A glycine, set in a helix among alanines, valines and leucines, left an opening with no side chain in the binding site of acyl carrier protein from Nocardia, the target of this series. Every structure and every effect on binding described here came from computation, not from experiment.

The target sequence was: MRTLVLAQQGALVVDWLTARVADHLDRSARDIDPTLPLAELGLDSVSAVNICGEIEDEWDLDLDPTIVFEYPTILDLAVYITDQVADRLGLAA

The starting design, a 76-residue minibinder, was: MSKEEAFDTLRRLVDEGASAEELRRTVERHEEEVPGSATVYILFGILLAILEQPQKRHVRRRAVDILERMVERFEQ

A model of the two together, with the target as the first chain:
């Protein structure tokens, strides 16, 4: 199994999440700090729930909206999503 | 190399101010030496993506801290 594919997948998820958060905040993706909690970036709870739905649609996942409290930064979410995608595809070892 | 050893190497390189290119080369050189840990490679990829963006040093350190906590969550 090629582990660099998983690394590239994680990077893609970070970029995607950053763009979605930036869009919801009407900001440039370059201005989004992926290490800050979404609430500190200014994202309200409605937007956070909407982003959760967008994640489900984009990555074919079934997520509980409460995950944004357990994984409150873009980085936290990206690791979680990539791990879930790898698990569904049988790539996690 | 264990995933803990691989992550310690990344942490040290970030602390020393390594560029994203240096970190990428390190991951590529050690791919055959760090087999079997998908979680470590996911974390490497995410760290590399962040370091390729314009970032301040304190953001880079926070990223490493977050990823370290995530390693602990996935070791169970």
């Amino acid at each position: 199994m090629r582990t660099l594919v998983l690394a590239q997948q994680g990077a893609l998820v970070v970029d995607w999440l950053t763009a979605r958060v930036a869009d919801h905040l009407d900001r440039s993706a370059r201005d989004i700090d992926p290490t800050l909690p979404l609430a500190e970036l200014g994202l309200d709870s409605v937007s956070a729930v909407n982003i959760c739905g967008e994640i489900e649609d984009e990555w074919d996942l079934d997520l509980d909206p409460t995950i944004v409290f357990e994984y409150p930064t873009i980085l936290d979410l990206a690791v979680y999503i990539t791990d879930q995608v790898a698990d569904r595809l049988g790539l996690a070892a | 190399m264990s995933k803990e050893e691989a992550f310690d190497t990344l942490r040290r390189l970030v602390d020393e101010g390594a560029s994203a290119e240096e970190l990428r080369r390190t991951v590529e050189r050690h791919e055959e030496e760090v087999p079997g840990s998908a979680t470590v490679y996911i974390l490497f990829g995410i760290l590399l993506a962040i370091l390729e963006q314009p970032q301040k040093r304190h953001v880079r350190r926070r990223a490493v801290d977050i990823l370290e906590r995530m390693v602990e969550r996935f070791e169970q």

In the starting model, the binder's third helix lay across that glycine, G10, and nearby nonpolar target residues such as L6, V14 and V79. Its fourth helix ran from the target's D33 and T35 to Y71 and D83. Each mutant was made from the current lead, initially this design, and compared with it.

The first mutant changed M to V at position 70, in the fourth helix, where methionine rested against the target's Y71, D76 and V79. Predicted binding was essentially unchanged, and the mutation was not kept. Valine reached the same residues, so a shorter nonpolar side chain apparently sufficed.

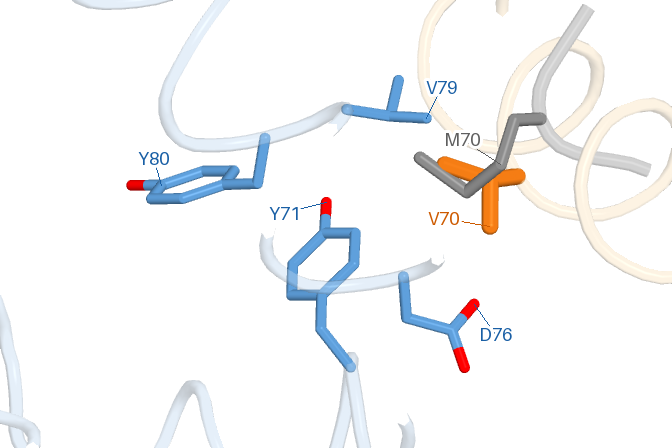
M to V at position 70, with the old side chain in gray, the new one in orange and target residues Y71, D76, V79 and Y80 in blue. In every panel, a dashed line is a polar contact in that particular model; the text counts only contacts that most of the models share.

In the same helix, R to S at position 62 removed an arginine that formed a salt bridge with target D33 and a hydrogen bond with T35. This made little difference to modelled binding, and arginine stayed. Serine still touched T35 but made neither polar interaction. Salt bridges often contribute little overall, because water competes for both charges.

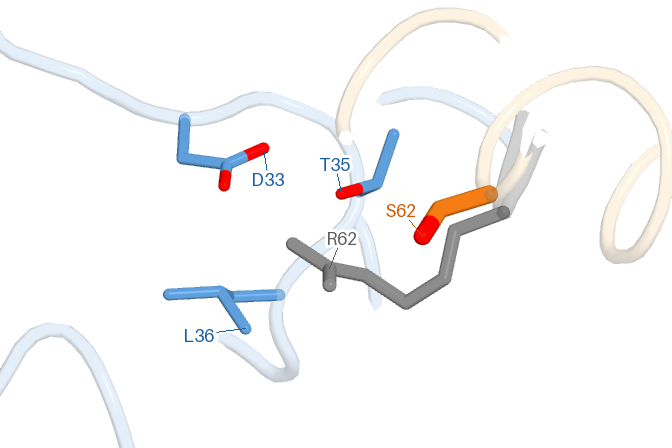
R to S at position 62, beside target D33, T35 and L36.

The mutation I to R at position 42 replaced a third-helix residue lying against the target's L6 and T82. Binding was predicted to stay about level, so the current lead stood. Arginine preserved both contacts, probably through its hydrocarbon stem, and added a salt bridge to target D83, while the binder's I46 lost some packing.

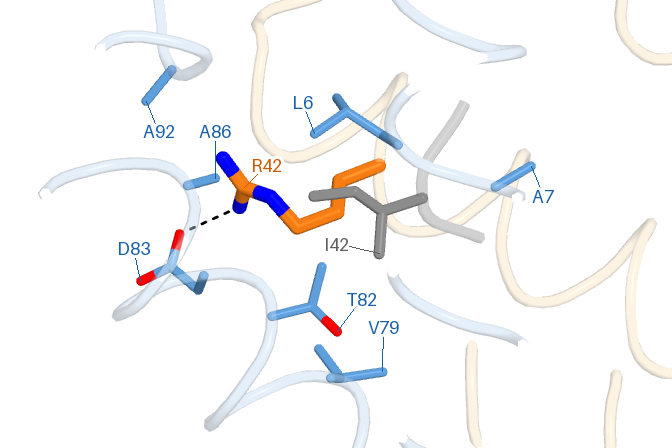
I to R at position 42, with target residues including L6, T82 and D83.

Next came K to W at position 56, in a binder loop where lysine had no lasting contact with the target. It was predicted to improve binding, and this mutant became the current lead. Tryptophan settled against target P34. Aromatic rings pair well with the ring of proline, which plausibly gave the loop a foothold.

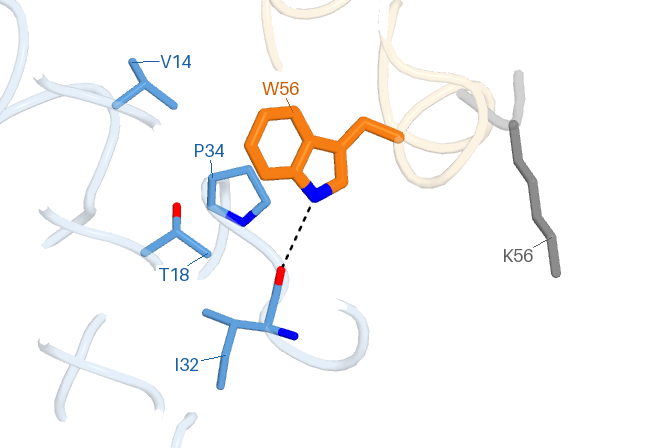
K to W at position 56, near target I32 and P34, with the old binder superimposed on the new pose.

One mutant combined V to H at position 59 with R to Y at position 62. Both original residues touched target T35, and the arginine also paired with target D33. The combination was predicted to impair binding and was dropped. The complex could not be modelled reliably, so there were no contacts to explain the loss.

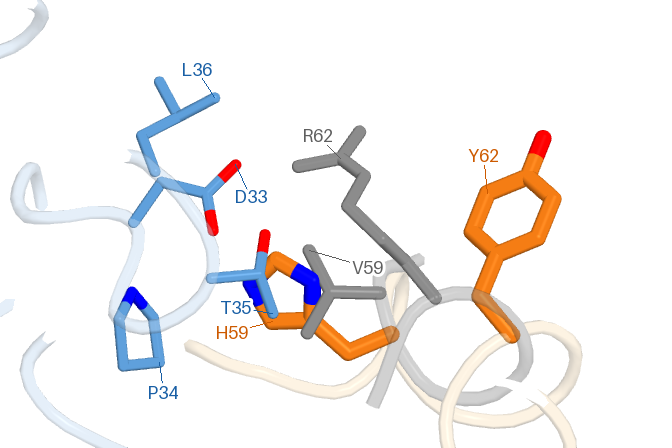
V to H at position 59 and R to Y at position 62, by target D33, P34, T35 and L36.

With I to K at position 50, a third-helix isoleucine that leaned on target L75 became charged. The prediction was impaired binding, and isoleucine was retained. Lysine instead met the target's V14 and formed a salt bridge with D15, while binder I46 lost target A78 and V79. The new ion pair probably failed to repay the lost nonpolar packing.

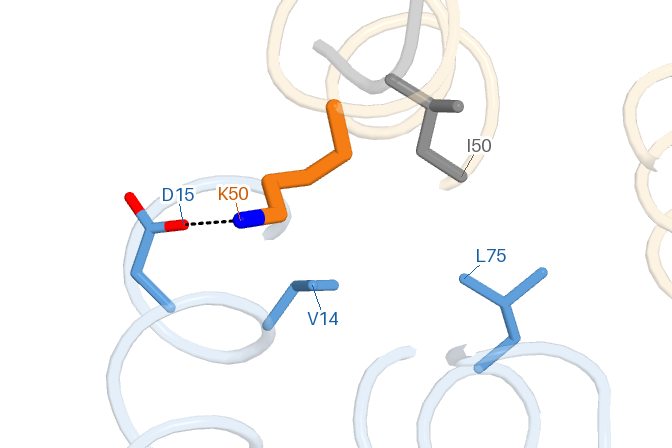
I to K at position 50, among target V14, D15 and L75.

The mutation E to D at position 31, in the second helix, came with L to Y at position 67, in the fourth. The glutamate only grazed target T3, and the leucine only grazed target V79. Together they were predicted to impair binding, and neither was kept. Aspartate remained at the fringe of T3, tyrosine found no stable partner, and binder I46 lost target V14. Neither mutation could be blamed individually.

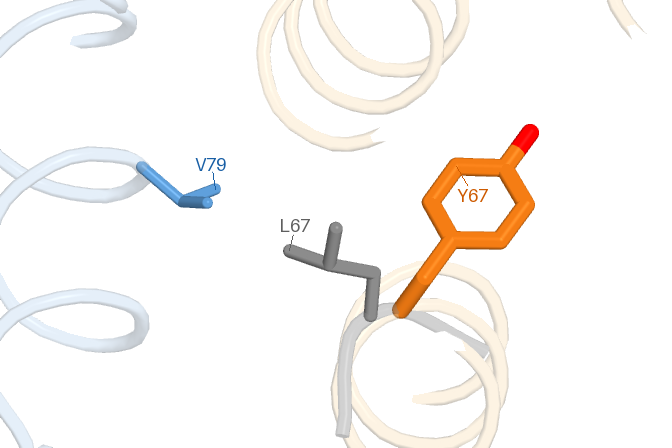
L to Y at position 67, with target V79.

Another pair was E to I at position 31 and V to E at position 59, replacing the glutamate near target T3 and the valine on target T35. It was predicted to improve binding greatly, and both mutations entered the current lead. The binder shifted: its I31 and E28 met target L4, its E32 met T3, and its A38 met L6, while the new glutamate had no consistent contact. Drawing the second helix against the start of the target chain may have supplied the gain, although the two mutations were not separated.

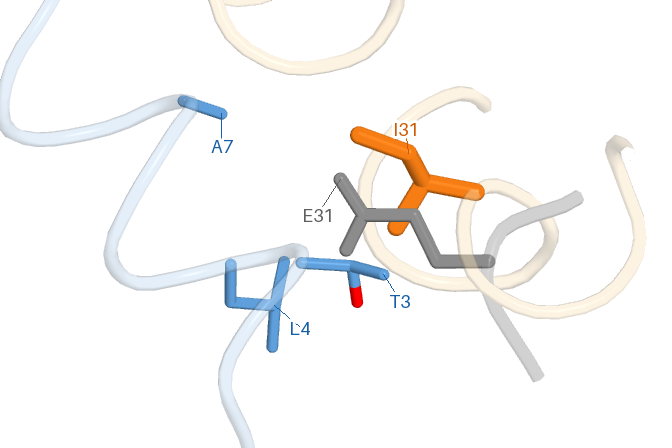
E to I at position 31, near target T3, L4 and A7, with the old binder superimposed on the new pose.

In the third helix, Y to R at position 41 was joined by G to N at position 45. Tyrosine lay against the target's T3 and L6, and glycine skimmed A7 and A11. The pair was predicted to impair binding severely and was discarded. No trustworthy arrangement of the complex emerged, so a misplaced charge and crowding were only possible explanations.

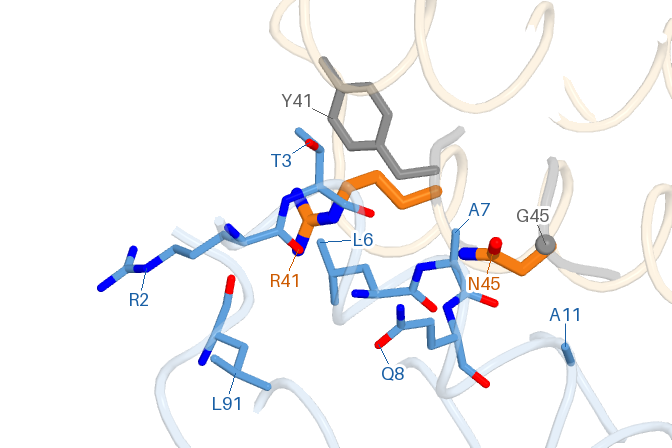
Y to R at position 41 and G to N at position 45, overlaid on the earlier design's pose near target T3, L6, A7 and A11.

The mutation L to S at position 43 put a small polar residue where a third-helix leucine had contacted target V79. A large improvement in binding was predicted, making this the current lead. Serine hardly reached V79, but binder I31 moved from target L4 to T3 and A7, and binder I50 gained target P34. Serine's own contacts did not explain the gain; removing bulk may have let the helices seat better.

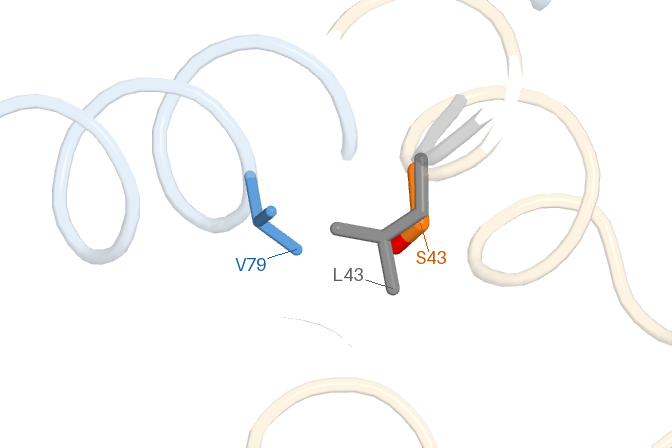
L to S at position 43, opposite target V79.

The next mutant carried I to Q at position 42 and Q to W at position 55. Isoleucine touched the target's L6, T82 and D83, while the loop glutamine hydrogen-bonded to the backbone of target R30. Modelled binding was strongly impaired, and both mutations were left behind. The new glutamine made hydrogen bonds to target Q9 and T82. The new tryptophan lay on R30 without the hydrogen bond, and its neighbor W56 lost target D31 and I32. Either burying a polar group or disturbing the loop could have been responsible.

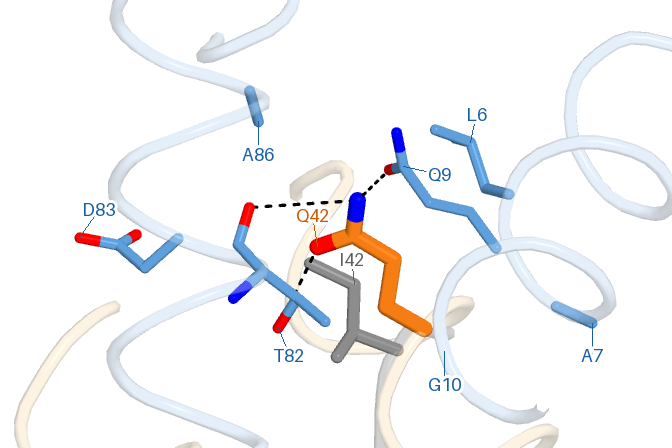
I to Q at position 42, with target residues including L6, Q9, T82 and D83.

On its own, Y to I at position 41 removed the ring that covered target T3 and L6. This was predicted to impair binding, so tyrosine remained. Isoleucine held both contacts and added target A7, but binder I31 lost T3 and A7. Tyrosine may therefore have helped position the second helix.

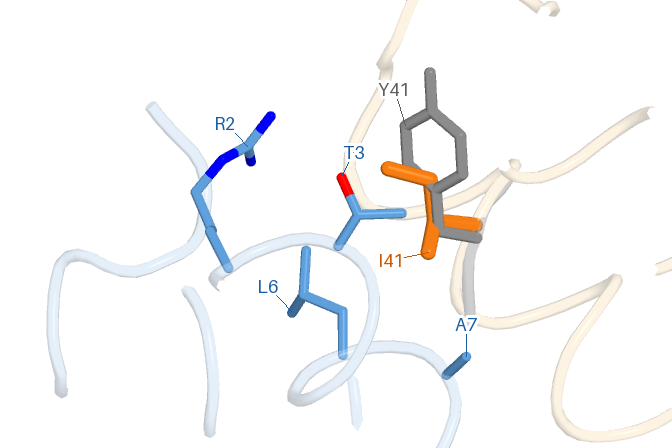
Y to I at position 41, beside target R2, T3, L6 and A7.

Near the end of the fourth helix, F to A at position 74 took away a ring touching the target's Y80 and D83. Computed binding scarcely moved, and the current lead was unchanged. Alanine only brushed D83, which binder T39 now lay against, suggesting that the ring was dispensable.

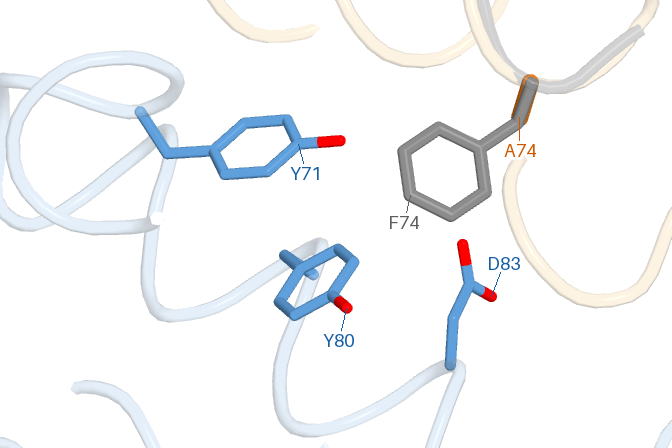
F to A at position 74, near target Y71, Y80 and D83.

The mutation G to Y at position 45 introduced a ring where glycine had lightly touched target A7 and A11. It was predicted to impair binding sharply and was not adopted. Tyrosine reached the target's L4, A7 and Q8, but binder I31 lost T3 and A7, and binder A38 lost target L6. The ring probably wedged apart helices that glycine allowed to approach closely.

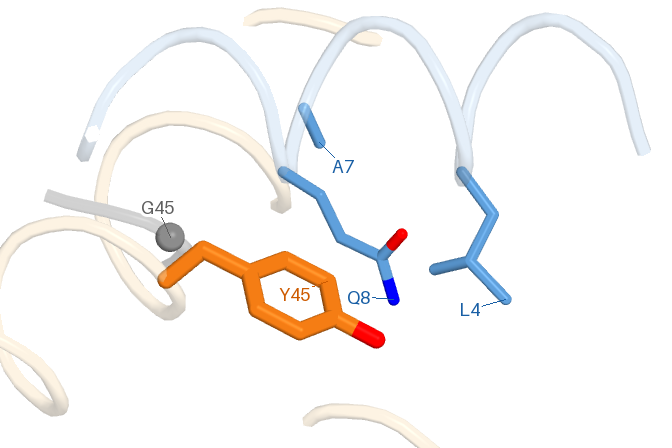
G to Y at position 45, against target L4, A7 and Q8.

Changing I to A at position 31 shortened a residue that rested on target T3 and A7 and hydrogen-bonded to T3 through its own backbone. Binding was predicted to be impaired, and isoleucine stayed. Alanine had no persistent target contact, which suggested that a larger nonpolar side chain was needed to span the gap.

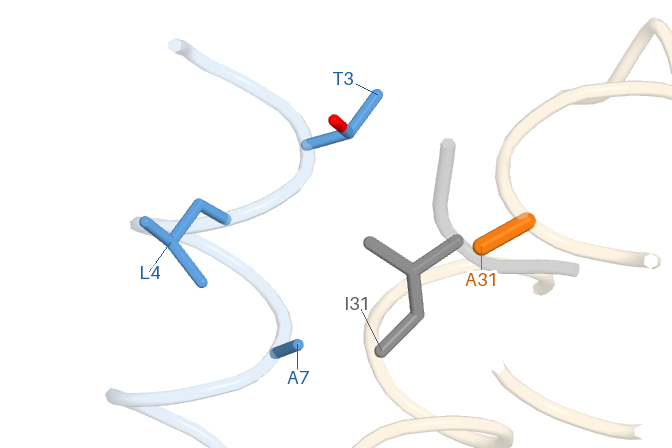
I to A at position 31, facing target T3, L4 and A7.

The mutation L to M at position 67 exchanged a leucine, by now touching target L75, for a more flexible chain. The predicted effect on binding was negligible, so leucine was kept. Methionine contacted both L75 and V79 on the target, and the two similarly sized residues seemed interchangeable.

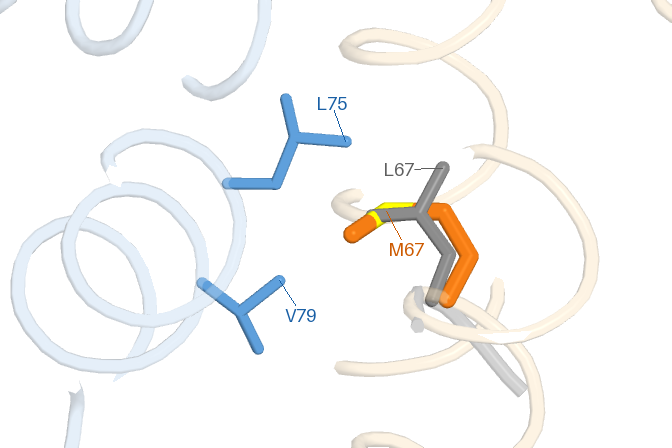
L to M at position 67, with target L75 and V79.

In the middle of the interface, I to A at position 46 trimmed the side chain covering the target's G10, V14, A78 and V79. Predicted binding held roughly steady, and the mutation was not carried forward. Alanine made only glancing contacts, but binder I42 picked up target V79 and binder A49 picked up target V14, perhaps compensating.

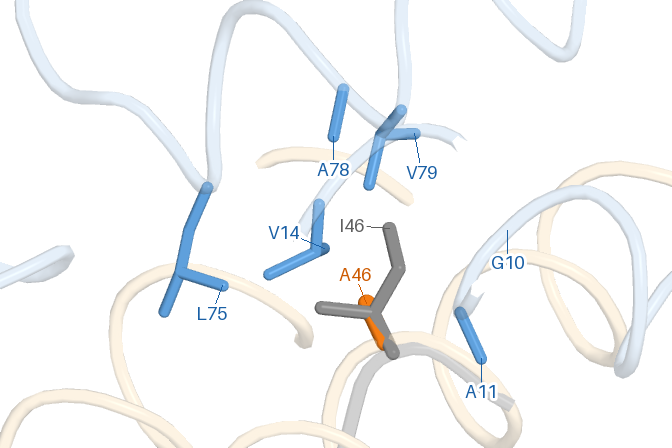
I to A at position 46, among target G10, A11, V14, L75, A78 and V79.

With F to E at position 74, an acid replaced the ring lying on target Y80 and D83. No appreciable change in binding was predicted, and phenylalanine stayed. Glutamate sat near the like charge of D83, and binder T39 again packed against that aspartate. Water may have screened the repulsion at this end of the helix.

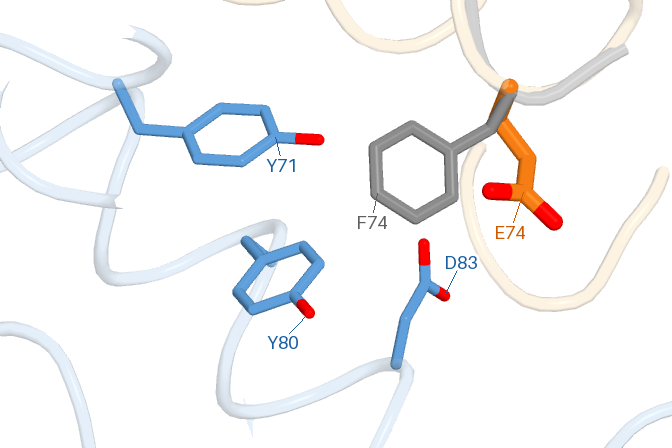
F to E at position 74, near target Y71, Y80 and D83.

The best design overall combined E to I at position 31, L to S at position 43, K to W at position 56 and V to E at position 59. It was predicted to bind far better than the starting design, and its interface was modelled with confidence.

Its sequence was: MSKEEAFDTLRRLVDEGASAEELRRTVERHIEEVPGSATVYISFGILLAILEQPQWRHERRRAVDILERMVERFEQ

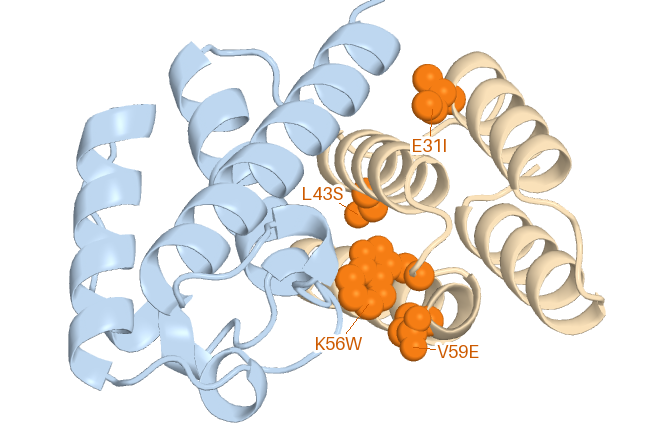
The whole final complex, with the target in pale blue, the binder in pale orange and side chains that differ from the start as orange spheres.

The predictions favored a close, largely nonpolar fit to the target's T3, L6 and A7, made by isoleucine at binder position 31 and tyrosine at 41, with glycine leaving room at 45. Across the site, they favored isoleucine at binder position 50 against target L75 and tryptophan at 56 against the target loop around P34. At binder position 43, small serine was much preferred to leucine. Glutamate at 59 was never tested alone and ended near the like charge of target D33, so its value remained uncertain.

Binder positions 42, 46, 62, 67, 70 and 74 lined the interface but tolerated the single mutations tried. What the predictions disfavored was bulk at binder position 45, lysine at 50, alanine at 31 and loss of the ring at 41. New salt bridges brought no predicted gain, and new contacts tended to be a poor trade when they displaced the binder's I31 from the target.